# Designing a minibinder against TsaE

TsaE is a bacterial protein that helps make the tRNA modification threonylcarbamoyladenosine. The version here comes from Chromatiaceae, and the sequence may represent a single domain of it.

The target sequence: MTAPFVADCYLPNETAQLELGRALAPALIGRAGLIFLHGDLGAGKTTLVRGLLRGLGVTGTVRSPTYTLIEPYSIQLADKTTTWPLFHLDLYRLADPRELDELGWRDLRADGGLLLIEWPERGAPLLPAADVSLHLTITASARQLRASGQPSWAAVMAVMQCFSDPQKVQVN

The starting binder, 74 residues long: MSEEMREDIEILRQMAKQVVRFFEYFRKQYEAYRRSGGGDREKARRAFIYAGRFFAAHVKFFLEYLKEFLKKNQ

Predicted complex (target, then binder):
Amino acid sequence: MTAPFVADCYLPNETAQLELGRALAPALIGRAGLIFLHGDLGAGKTTLVRGLLRGLGVTGTVRSPTYTLIEPYSIQLADKTTTWPLFHLDLYRLADPRELDELGWRDLRADGGLLLIEWPERGAPLLPAADVSLHLTITASARQLRASGQPSWAAVMAVMQCFSDPQKVQVN
Amino acid sequence: MSEEMREDIEILRQMAKQVVRFFEYFRKQYEAYRRSGGGDREKARRAFIYAGRFFAAHVKFFLEYLKEFLKKNQ
Repeated sequence: MTAPFVADCYLPNETAQLELGRALAPALIGRAGLIFLHGDLGAGKTTLVRGLLRGLGVTGTVRSPTYTLIEPYSIQLADKTTTWPLFHLDLYRLADPRELDELGWRDLRADGGLLLIEWPERGAPLLPAADVSLHLTITASARQLRASGQPSWAAVMAVMQCFSDPQKVQVN
Repeated sequence: MSEEMREDIEILRQMAKQVVRFFEYFRKQYEAYRRSGGGDREKARRAFIYAGRFFAAHVKFFLEYLKEFLKKNQ
């Protein structure tokens, strides 16, 4: 019986955000669930998702979700016979949380989908607790990332531990 | 034309592009479902239904923005 995880890392620039996103791909691929991305406009939520999609093998232009509610992706798994659905949602302009019910978000997850949701507070109260919550905070010219989540998603913490984190400097 | 109005028109243009794109996505899922058979048919049917929901959501999203724009400029 393990406690929920909490992890922090420091992202000095956009390249670091993209690289963290890419590094998260093995921890997320093939899994069903909800990942919430919190942070102000310009905090780097979409940059992180772009990095992740690159790590999952998505090529070409990754569109900003500003003018879309949901962007579906079909990711080919290593067995080359299975595809795995991933959905990138941006709820910034969502006026009514009931639009999420009409999208069928529960069905998408039940069918094995991973939902990456920016601005999840706009979906309250219809969205349950996330499997992983990612909080990006603007710190001068950099970003601080805090992650928290269910114990079965602790591979996210392991990935973040590979990035520089002032709190990870060992003084025993 | 005010700077705000210009920005709103550009947002509406981008949203309209998404409406068209999601109709095409829906049409592609319909064609895939129409051609499906055997063990793949149920999965193809669900993908077609999901695509329809995404399209409808983007039509509503565009319509809501347009209505607010018209109200604001009336």

The site on the target combines a loop carrying Arg63, Tyr67, Thr68 and Leu69, strand residues including Ile70, Glu71, Pro72 and Phe87, and a second loop around Arg93. Beside these, a helical stretch mixes Leu103 and Leu108 with the acidic Glu99, Glu102, Asp107 and Asp111. The binder meets this surface with two helices.

All structures and binding effects here are computed, not measured. Each design makes replacements in the binder and is compared with the incumbent, the best design so far.

## What does leucine in place of Arg21 do?

The design is far inferior by the score. In the binder's first helix, Arg21 forms a salt bridge with the target's Glu71 and rests against its Arg63, despite their like charges. Leucine only grazes Arg63 and cannot pair with Glu71. The salt bridge appears to be worth more than any relief from repulsion.

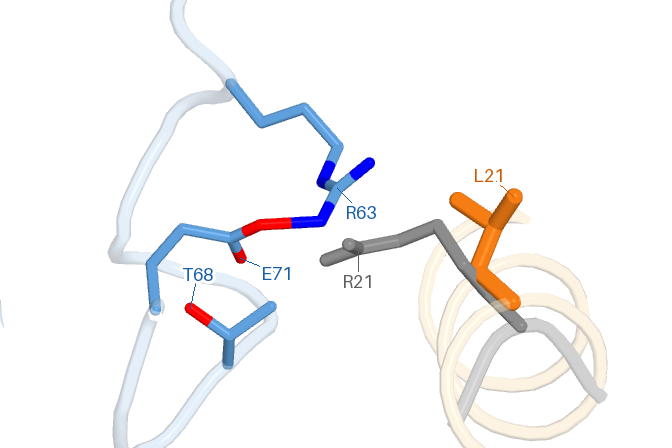
Leucine in place of Arg21 near the target's Arg63, Thr68 and Glu71, with the old side chain gray, the new one orange and target residues blue. Each close-up shows one of several predicted models, with close polar atoms joined by dashes; the text counts only contacts that most of the models share.

## How about glutamine in place of Arg46, glutamate in place of Arg53 and isoleucine in place of Phe61?

This combination is predicted to be strongly deleterious, and the model cannot place it reliably. All three positions lie in the second helix. In the incumbent, Arg46 and Arg53 pair with the target's Asp111 and Asp107, while Phe61 lies against its Thr68 and Arg93. Removing positive charge and adding an acid beside an acidic surface is a plausible cause, though the replacements cannot be judged separately.

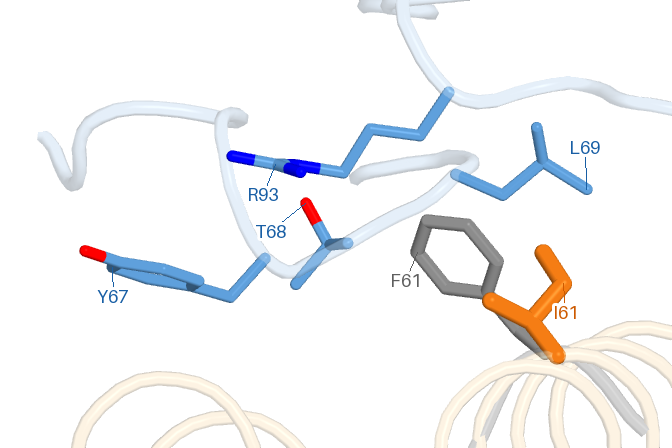
Isoleucine in place of Phe61, laid onto the earlier design's pose, with the target's Tyr67, Thr68, Leu69 and Arg93.

## What follows from leucine in place of Lys43?

The design badly underperforms in silico. Lys43, in the second helix, only brushes the target's Thr83, and leucine makes no lasting contact. Farther along, the binder's Lys60 loses its salt bridge to the target's Glu99. Reduced positive charge may matter, but the local contacts do not explain so large a drop.

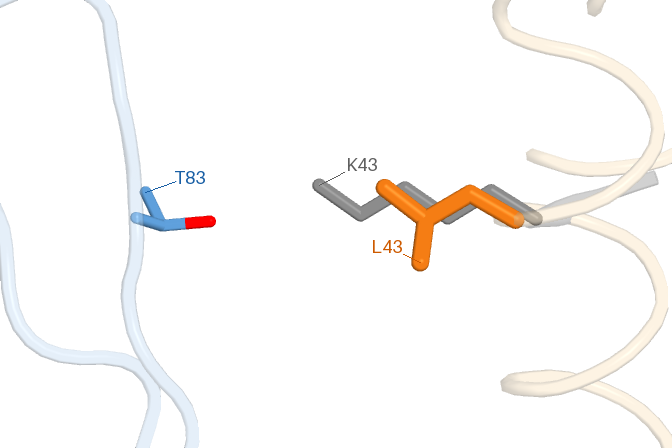
Leucine in place of Lys43, with the target's Thr83.

## What happens with leucine in place of His58?

By the model, this design is much less likely to bind, and its position on the target is uncertain. From the second helix, His58 sits against the target's Thr68 and hydrogen bonds to the backbone of its Leu69. A leucine side chain cannot make that bond, which suggests that histidine serves as a polar anchor.

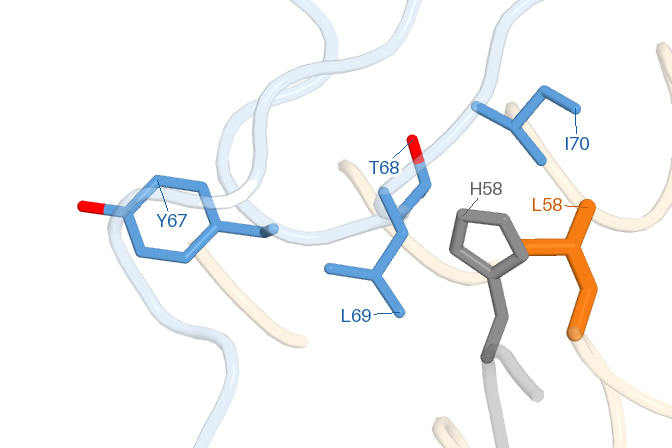
Leucine in place of His58, with the target's Tyr67, Thr68, Leu69 and Ile70.

## How does leucine in place of Phe61 fare?

The replacement is computed to be favorable, and the design becomes the incumbent. Phenylalanine at this second-helix position presses against the target's Thr68 and Arg93, whereas leucine just reaches Tyr67 and Arg93. Lighter contact does not itself explain a gain, but the smaller side chain may let the helix settle more comfortably.

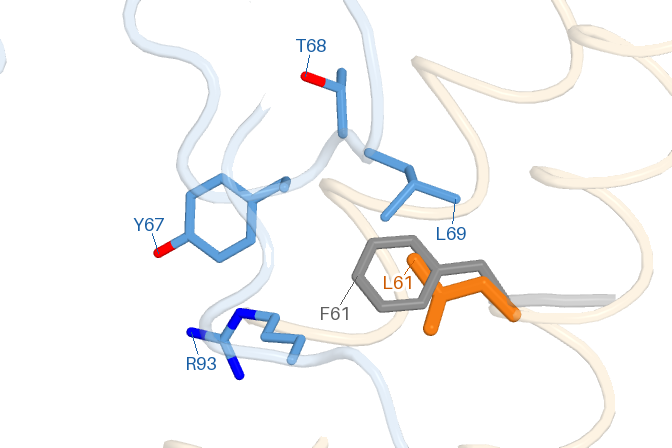
Leucine in place of Phe61, with the target's Tyr67, Thr68, Leu69 and Arg93.

## What about valine in place of Ile11, tyrosine in place of Arg21 and leucine in place of His58?

The design is far inferior by the score and has no dependable pose. In the incumbent, Ile11 of the first helix touches the target's Tyr67, Arg21 pairs with its Glu71, and His58 bonds to its Leu69 backbone. The new side chains can reproduce neither polar link. Leucine at 58 has already fared poorly alone, so little can be concluded about the other two.

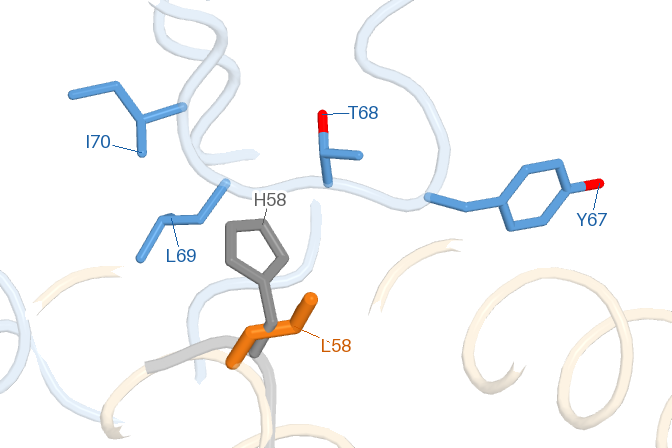
Leucine in place of His58, laid onto the earlier design's pose, with the target's Tyr67, Thr68, Leu69 and Ile70.

## What comes of glutamate in place of Gln18, glutamate in place of Lys28 and lysine in place of Ala56?

Together they are predicted to be beneficial, and all are carried forward. In the first helix, Gln18 lies against the target's Tyr67 and Thr68; glutamate keeps the Thr68 contact and adds a salt bridge to Arg63. In the second, Lys56 pairs with the target's Glu102, where alanine had no steady contact. Position 28 has no regular partner either way. Charge matching probably helps, though no single replacement can claim the gain.

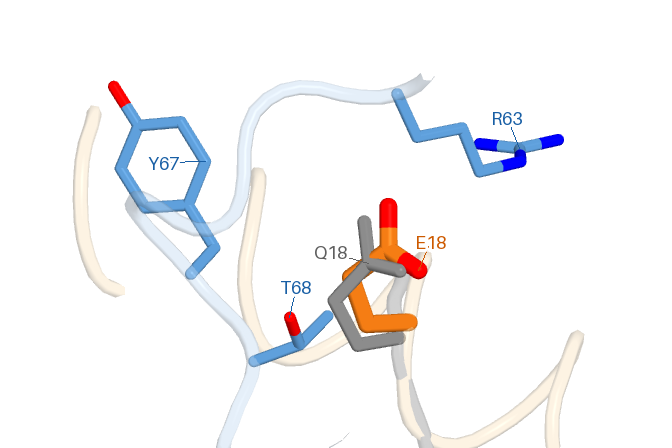
Glutamate in place of Gln18, with the target's Arg63, Tyr67 and Thr68.

## What is the effect of isoleucine in place of Phe54, glutamate in place of Leu61 and glycine in place of Tyr65?

These second-helix replacements are computed to be highly unfavorable. Phe54 spans the target's Ile70, Pro72, Phe87, Leu103 and Leu108, while isoleucine reaches only Ile70 and Pro72. Glu61 trades leucine's packing on the target's Thr68 and Arg93 for glancing contacts with Arg93, Leu94 and Glu99. Glycine gives up Tyr65's hydrogen bond and packing with Arg93, and tends to weaken helices. Any of these losses could contribute.

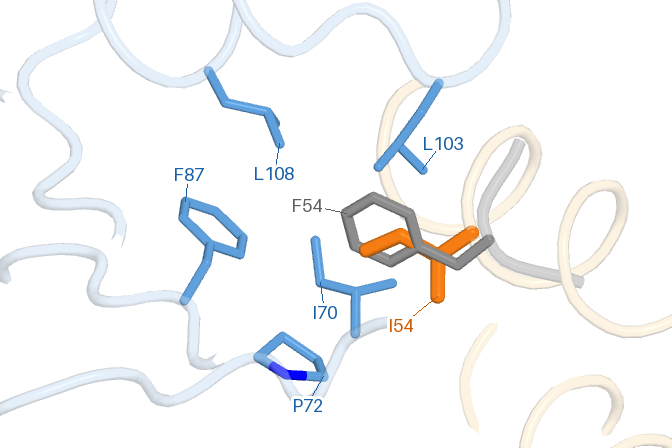
Isoleucine in place of Phe54, with the target's Ile70, Pro72, Phe87, Leu103 and Leu108.

## How do glutamine in place of Glu18 and leucine in place of Ala57 compare?

The pair underperforms in silico by a wide margin. Gln18 returns to the target's Tyr67 and Thr68 without the Arg63 salt bridge. In the second helix, Ala57 touches the target's Leu103, and leucine extends to Leu69 and Glu99 as well. Meanwhile, the binder's Met15 loses its packing on the target's Tyr67 and Arg93. The added bulk may wedge the surfaces apart, but its effect is entangled with the lost charge.

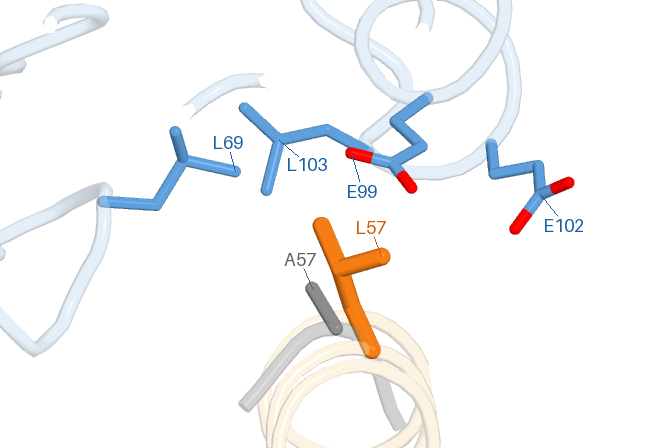
Leucine in place of Ala57, with the target's Leu69, Glu99, Glu102 and Leu103.

## What do alanine in place of Ile11 and threonine in place of Arg53 do?

The design is inferior by the score. Alanine still touches the target's Tyr67, as isoleucine does. Arg53 lies along the target's Leu103 and pairs with Asp107, but short, neutral threonine only skims Glu102 and Leu103. The binder's Glu18 also loses its salt bridge to the target's Arg63. The missing charge pairs are likely contributors.

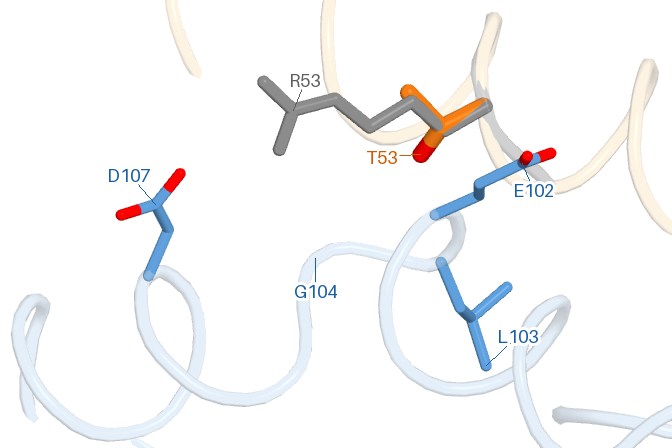
Threonine in place of Arg53, with the target's Glu102, Leu103, Gly104 and Asp107.

## And glutamine in place of Arg53?

On its own, this replacement is predicted to be strongly deleterious. Glutamine preserves the contact with the target's Leu103 but not the salt bridge to Asp107, which points to charge as arginine's main contribution. The contacts leave it unclear why the drop exceeds that of the threonine design.

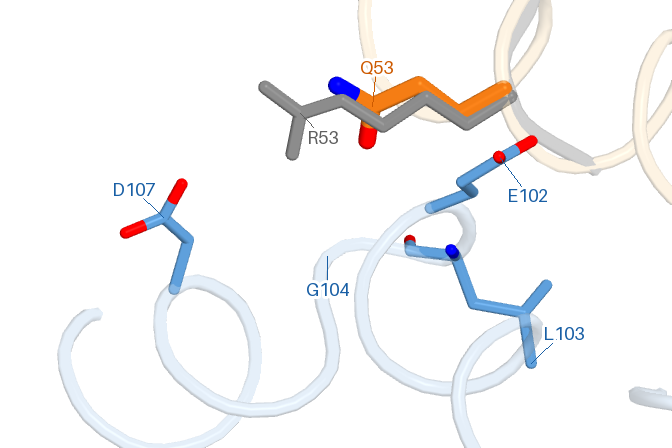
Glutamine in place of Arg53, with the target's Glu102, Leu103, Gly104 and Asp107.

## What happens with glutamate in place of Asp8 and arginine in place of Glu64?

The design outperforms the incumbent in silico and takes over. Position 8, in the first helix, has no steady target contact before or after, and neither does Glu64 in the second. Arg64, however, pairs with the target's Glu99, lies against Ala95 and hydrogen bonds to the backbone of Arg93. Arginine's reach and charge offer the likelier explanation, although it is not tested alone.

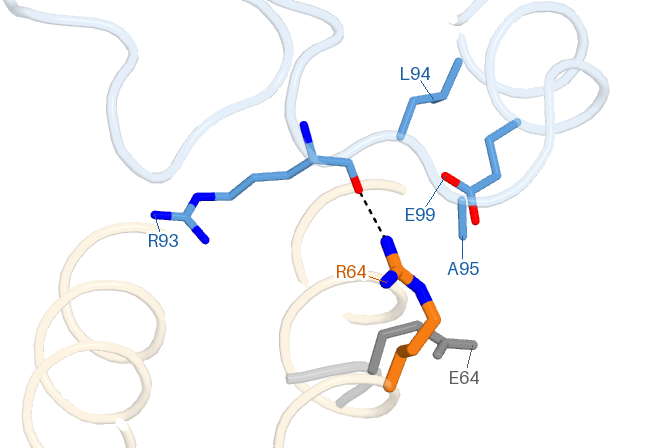
Arginine in place of Glu64, with the target's Arg93, Leu94, Ala95 and Glu99.

## How about threonine in place of Ile11 and arginine in place of Tyr50?

The pair is predicted to be about neutral, so the incumbent stays. Threonine keeps isoleucine's contact with the target's Tyr67. In the second helix, Tyr50 rests on the target's Asp107, Leu108 and Asp111, hydrogen bonding to the last. Arginine lies against Phe87 and Leu108 and forms a salt bridge with Asp111. Both side chains offer a nonpolar body and a polar tip, which may explain the even trade.

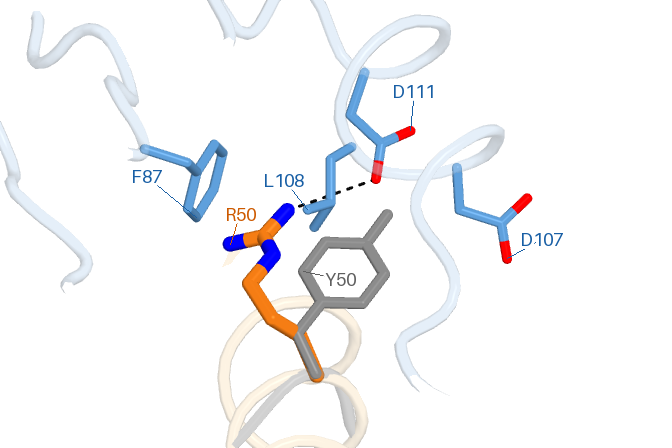
Arginine in place of Tyr50, with the target's Phe87, Asp107, Leu108 and Asp111.

## What follows from leucine in place of Phe22 and glutamate in place of Arg64?

This design is less likely to bind, by the model. In the first helix, leucine touches the target's Thr68 as phenylalanine does. Glu64 gives up arginine's links to the target's Arg93, Ala95 and Glu99, and the binder's His58 shifts its backbone hydrogen bond from the target's Leu69 to Tyr67. The result fits a useful role for Arg64 without clearing Leu22.

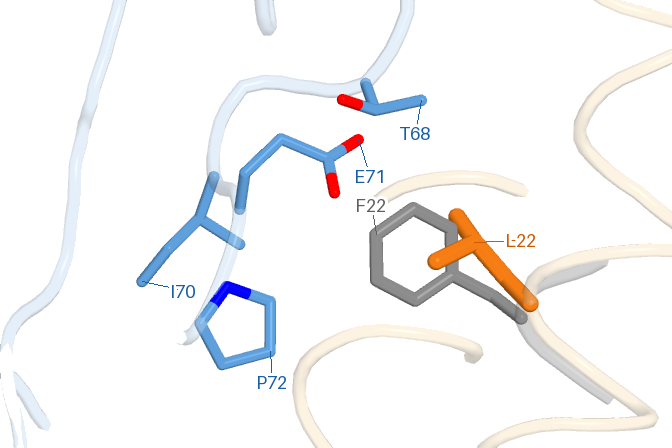
Leucine in place of Phe22, with the target's Thr68, Ile70, Glu71 and Pro72.

## What about tryptophan in place of both Gln14 and Met15?

The change is computed to be very unfavorable. These first-helix positions keep their target partners: Tyr67 for both, and Arg93 for position 15. The large rings find nothing new, while the binder's Glu18 and His58 lose their packing on the target's Thr68, though Glu18 gains a hydrogen bond to it. Crowding may disturb the fit along this loop.

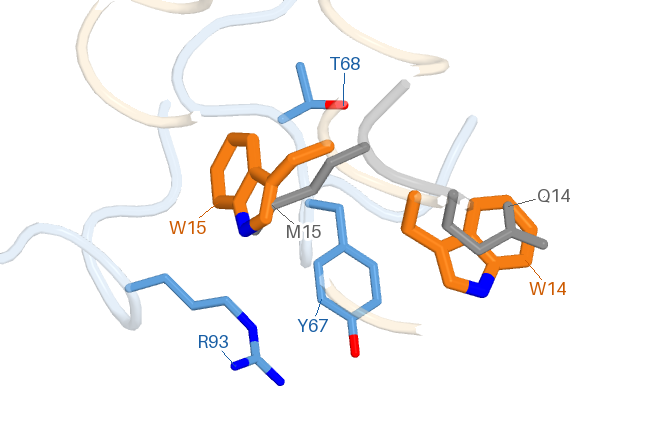
Tryptophans in place of Gln14 and Met15, with the target's Tyr67, Thr68 and Arg93.

## How do proline in place of Met15 and isoleucine in place of Glu18 fare?

By the score, the design is greatly inferior. Proline loses methionine's contacts with the target's Tyr67 and Arg93. Isoleucine touches the target's Thr68 and Glu71 but cannot form glutamate's salt bridge to Arg63. The binder also shifts on the target, perhaps because proline, lacking a backbone hydrogen-bond donor, distorts the first helix.

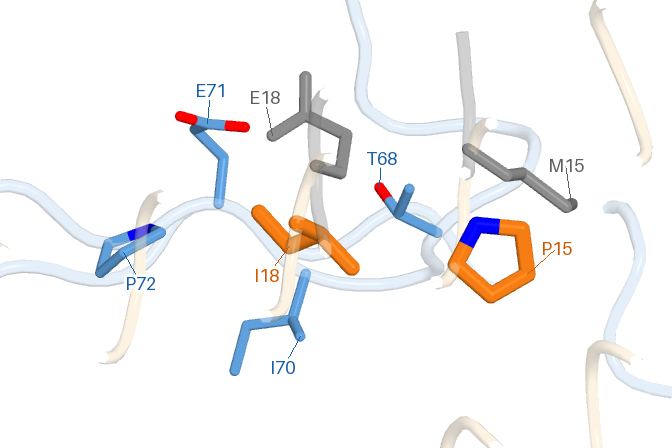
Isoleucine in place of Glu18 and proline in place of Met15, with the old binder laid onto the new pose beside the target's Thr68, Ile70, Glu71 and Pro72.

## What comes of tyrosine in place of both Phe22 and Arg46?

The design underperforms in silico. Where Phe22 touches the target's Thr68, tyrosine hydrogen bonds to Glu71 and the Ile70 backbone and rests on Pro72. Tyr46, however, loses arginine's salt bridge to the target's Asp111, and the binder's Tyr50 stops packing against that aspartate. Those losses may outweigh the new bonds, leaving the value of Tyr22 alone unknown.

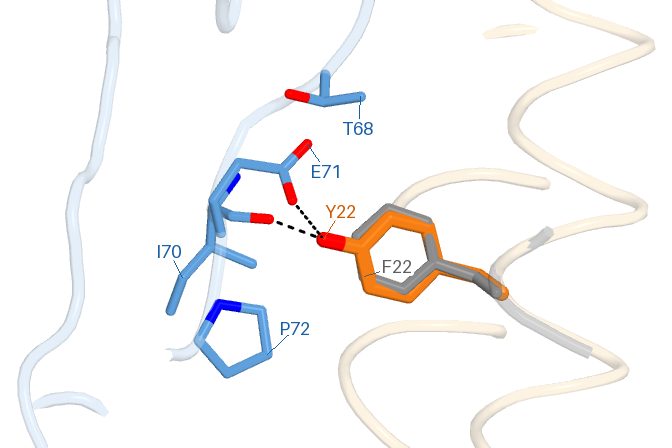
Tyrosine in place of Phe22, with the target's Thr68, Ile70, Glu71 and Pro72.

## The resulting binder

The best design overall carries Glu8, Glu18, Glu28, Lys56, Leu61 and Arg64. It is far superior to the starting binder by the score, and its interface is predicted with confidence.

Its sequence: MSEEMREEIEILRQMAKEVVRFFEYFREQYEAYRRSGGGDREKARRAFIYAGRFFKAHVKLFLRYLKEFLKKNQ

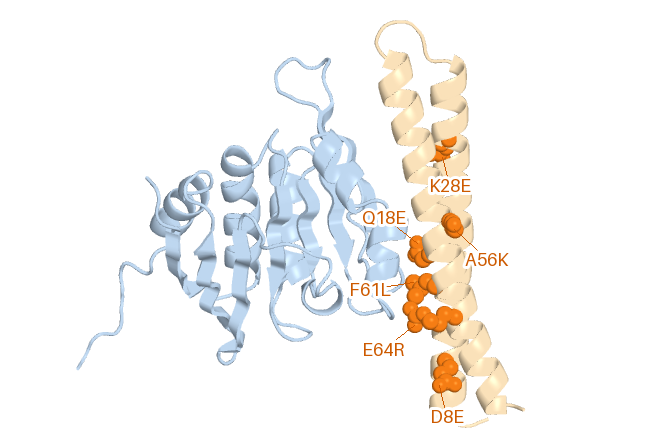
The whole final complex, with the target pale blue, the binder pale orange and side chains that differ from the start as orange spheres.

## What TsaE wants from a binder

The predictions favor positive charge along the binder's second helix, facing the target's acids: Arg46 to Asp111, Arg53 to Asp107, Lys60 to Glu102 and Arg64 to Glu99. On the first helix, they favor Arg21 opposite the target's Glu71 and Glu18 opposite its Arg63. The evidence is most direct for Arg21 and Arg53, each replaced alone.

Between these charge pairs, the model prefers a large aromatic at binder position 54 over the target's hydrophobic patch, histidine at 58 to bond with the target's Leu69 backbone, and leucine over phenylalanine at 61. The binder's Met15 and Tyr65 cover the target's Arg93. Positions 11 and 50 look more flexible, provided 50 can still engage the target's Asp111.

The predictions argue against neutralizing the paired charges or putting leucine at 43 or 58. Less directly, they warn against added bulk at 14, 15 and 57, and against proline or glycine within the contacting helices.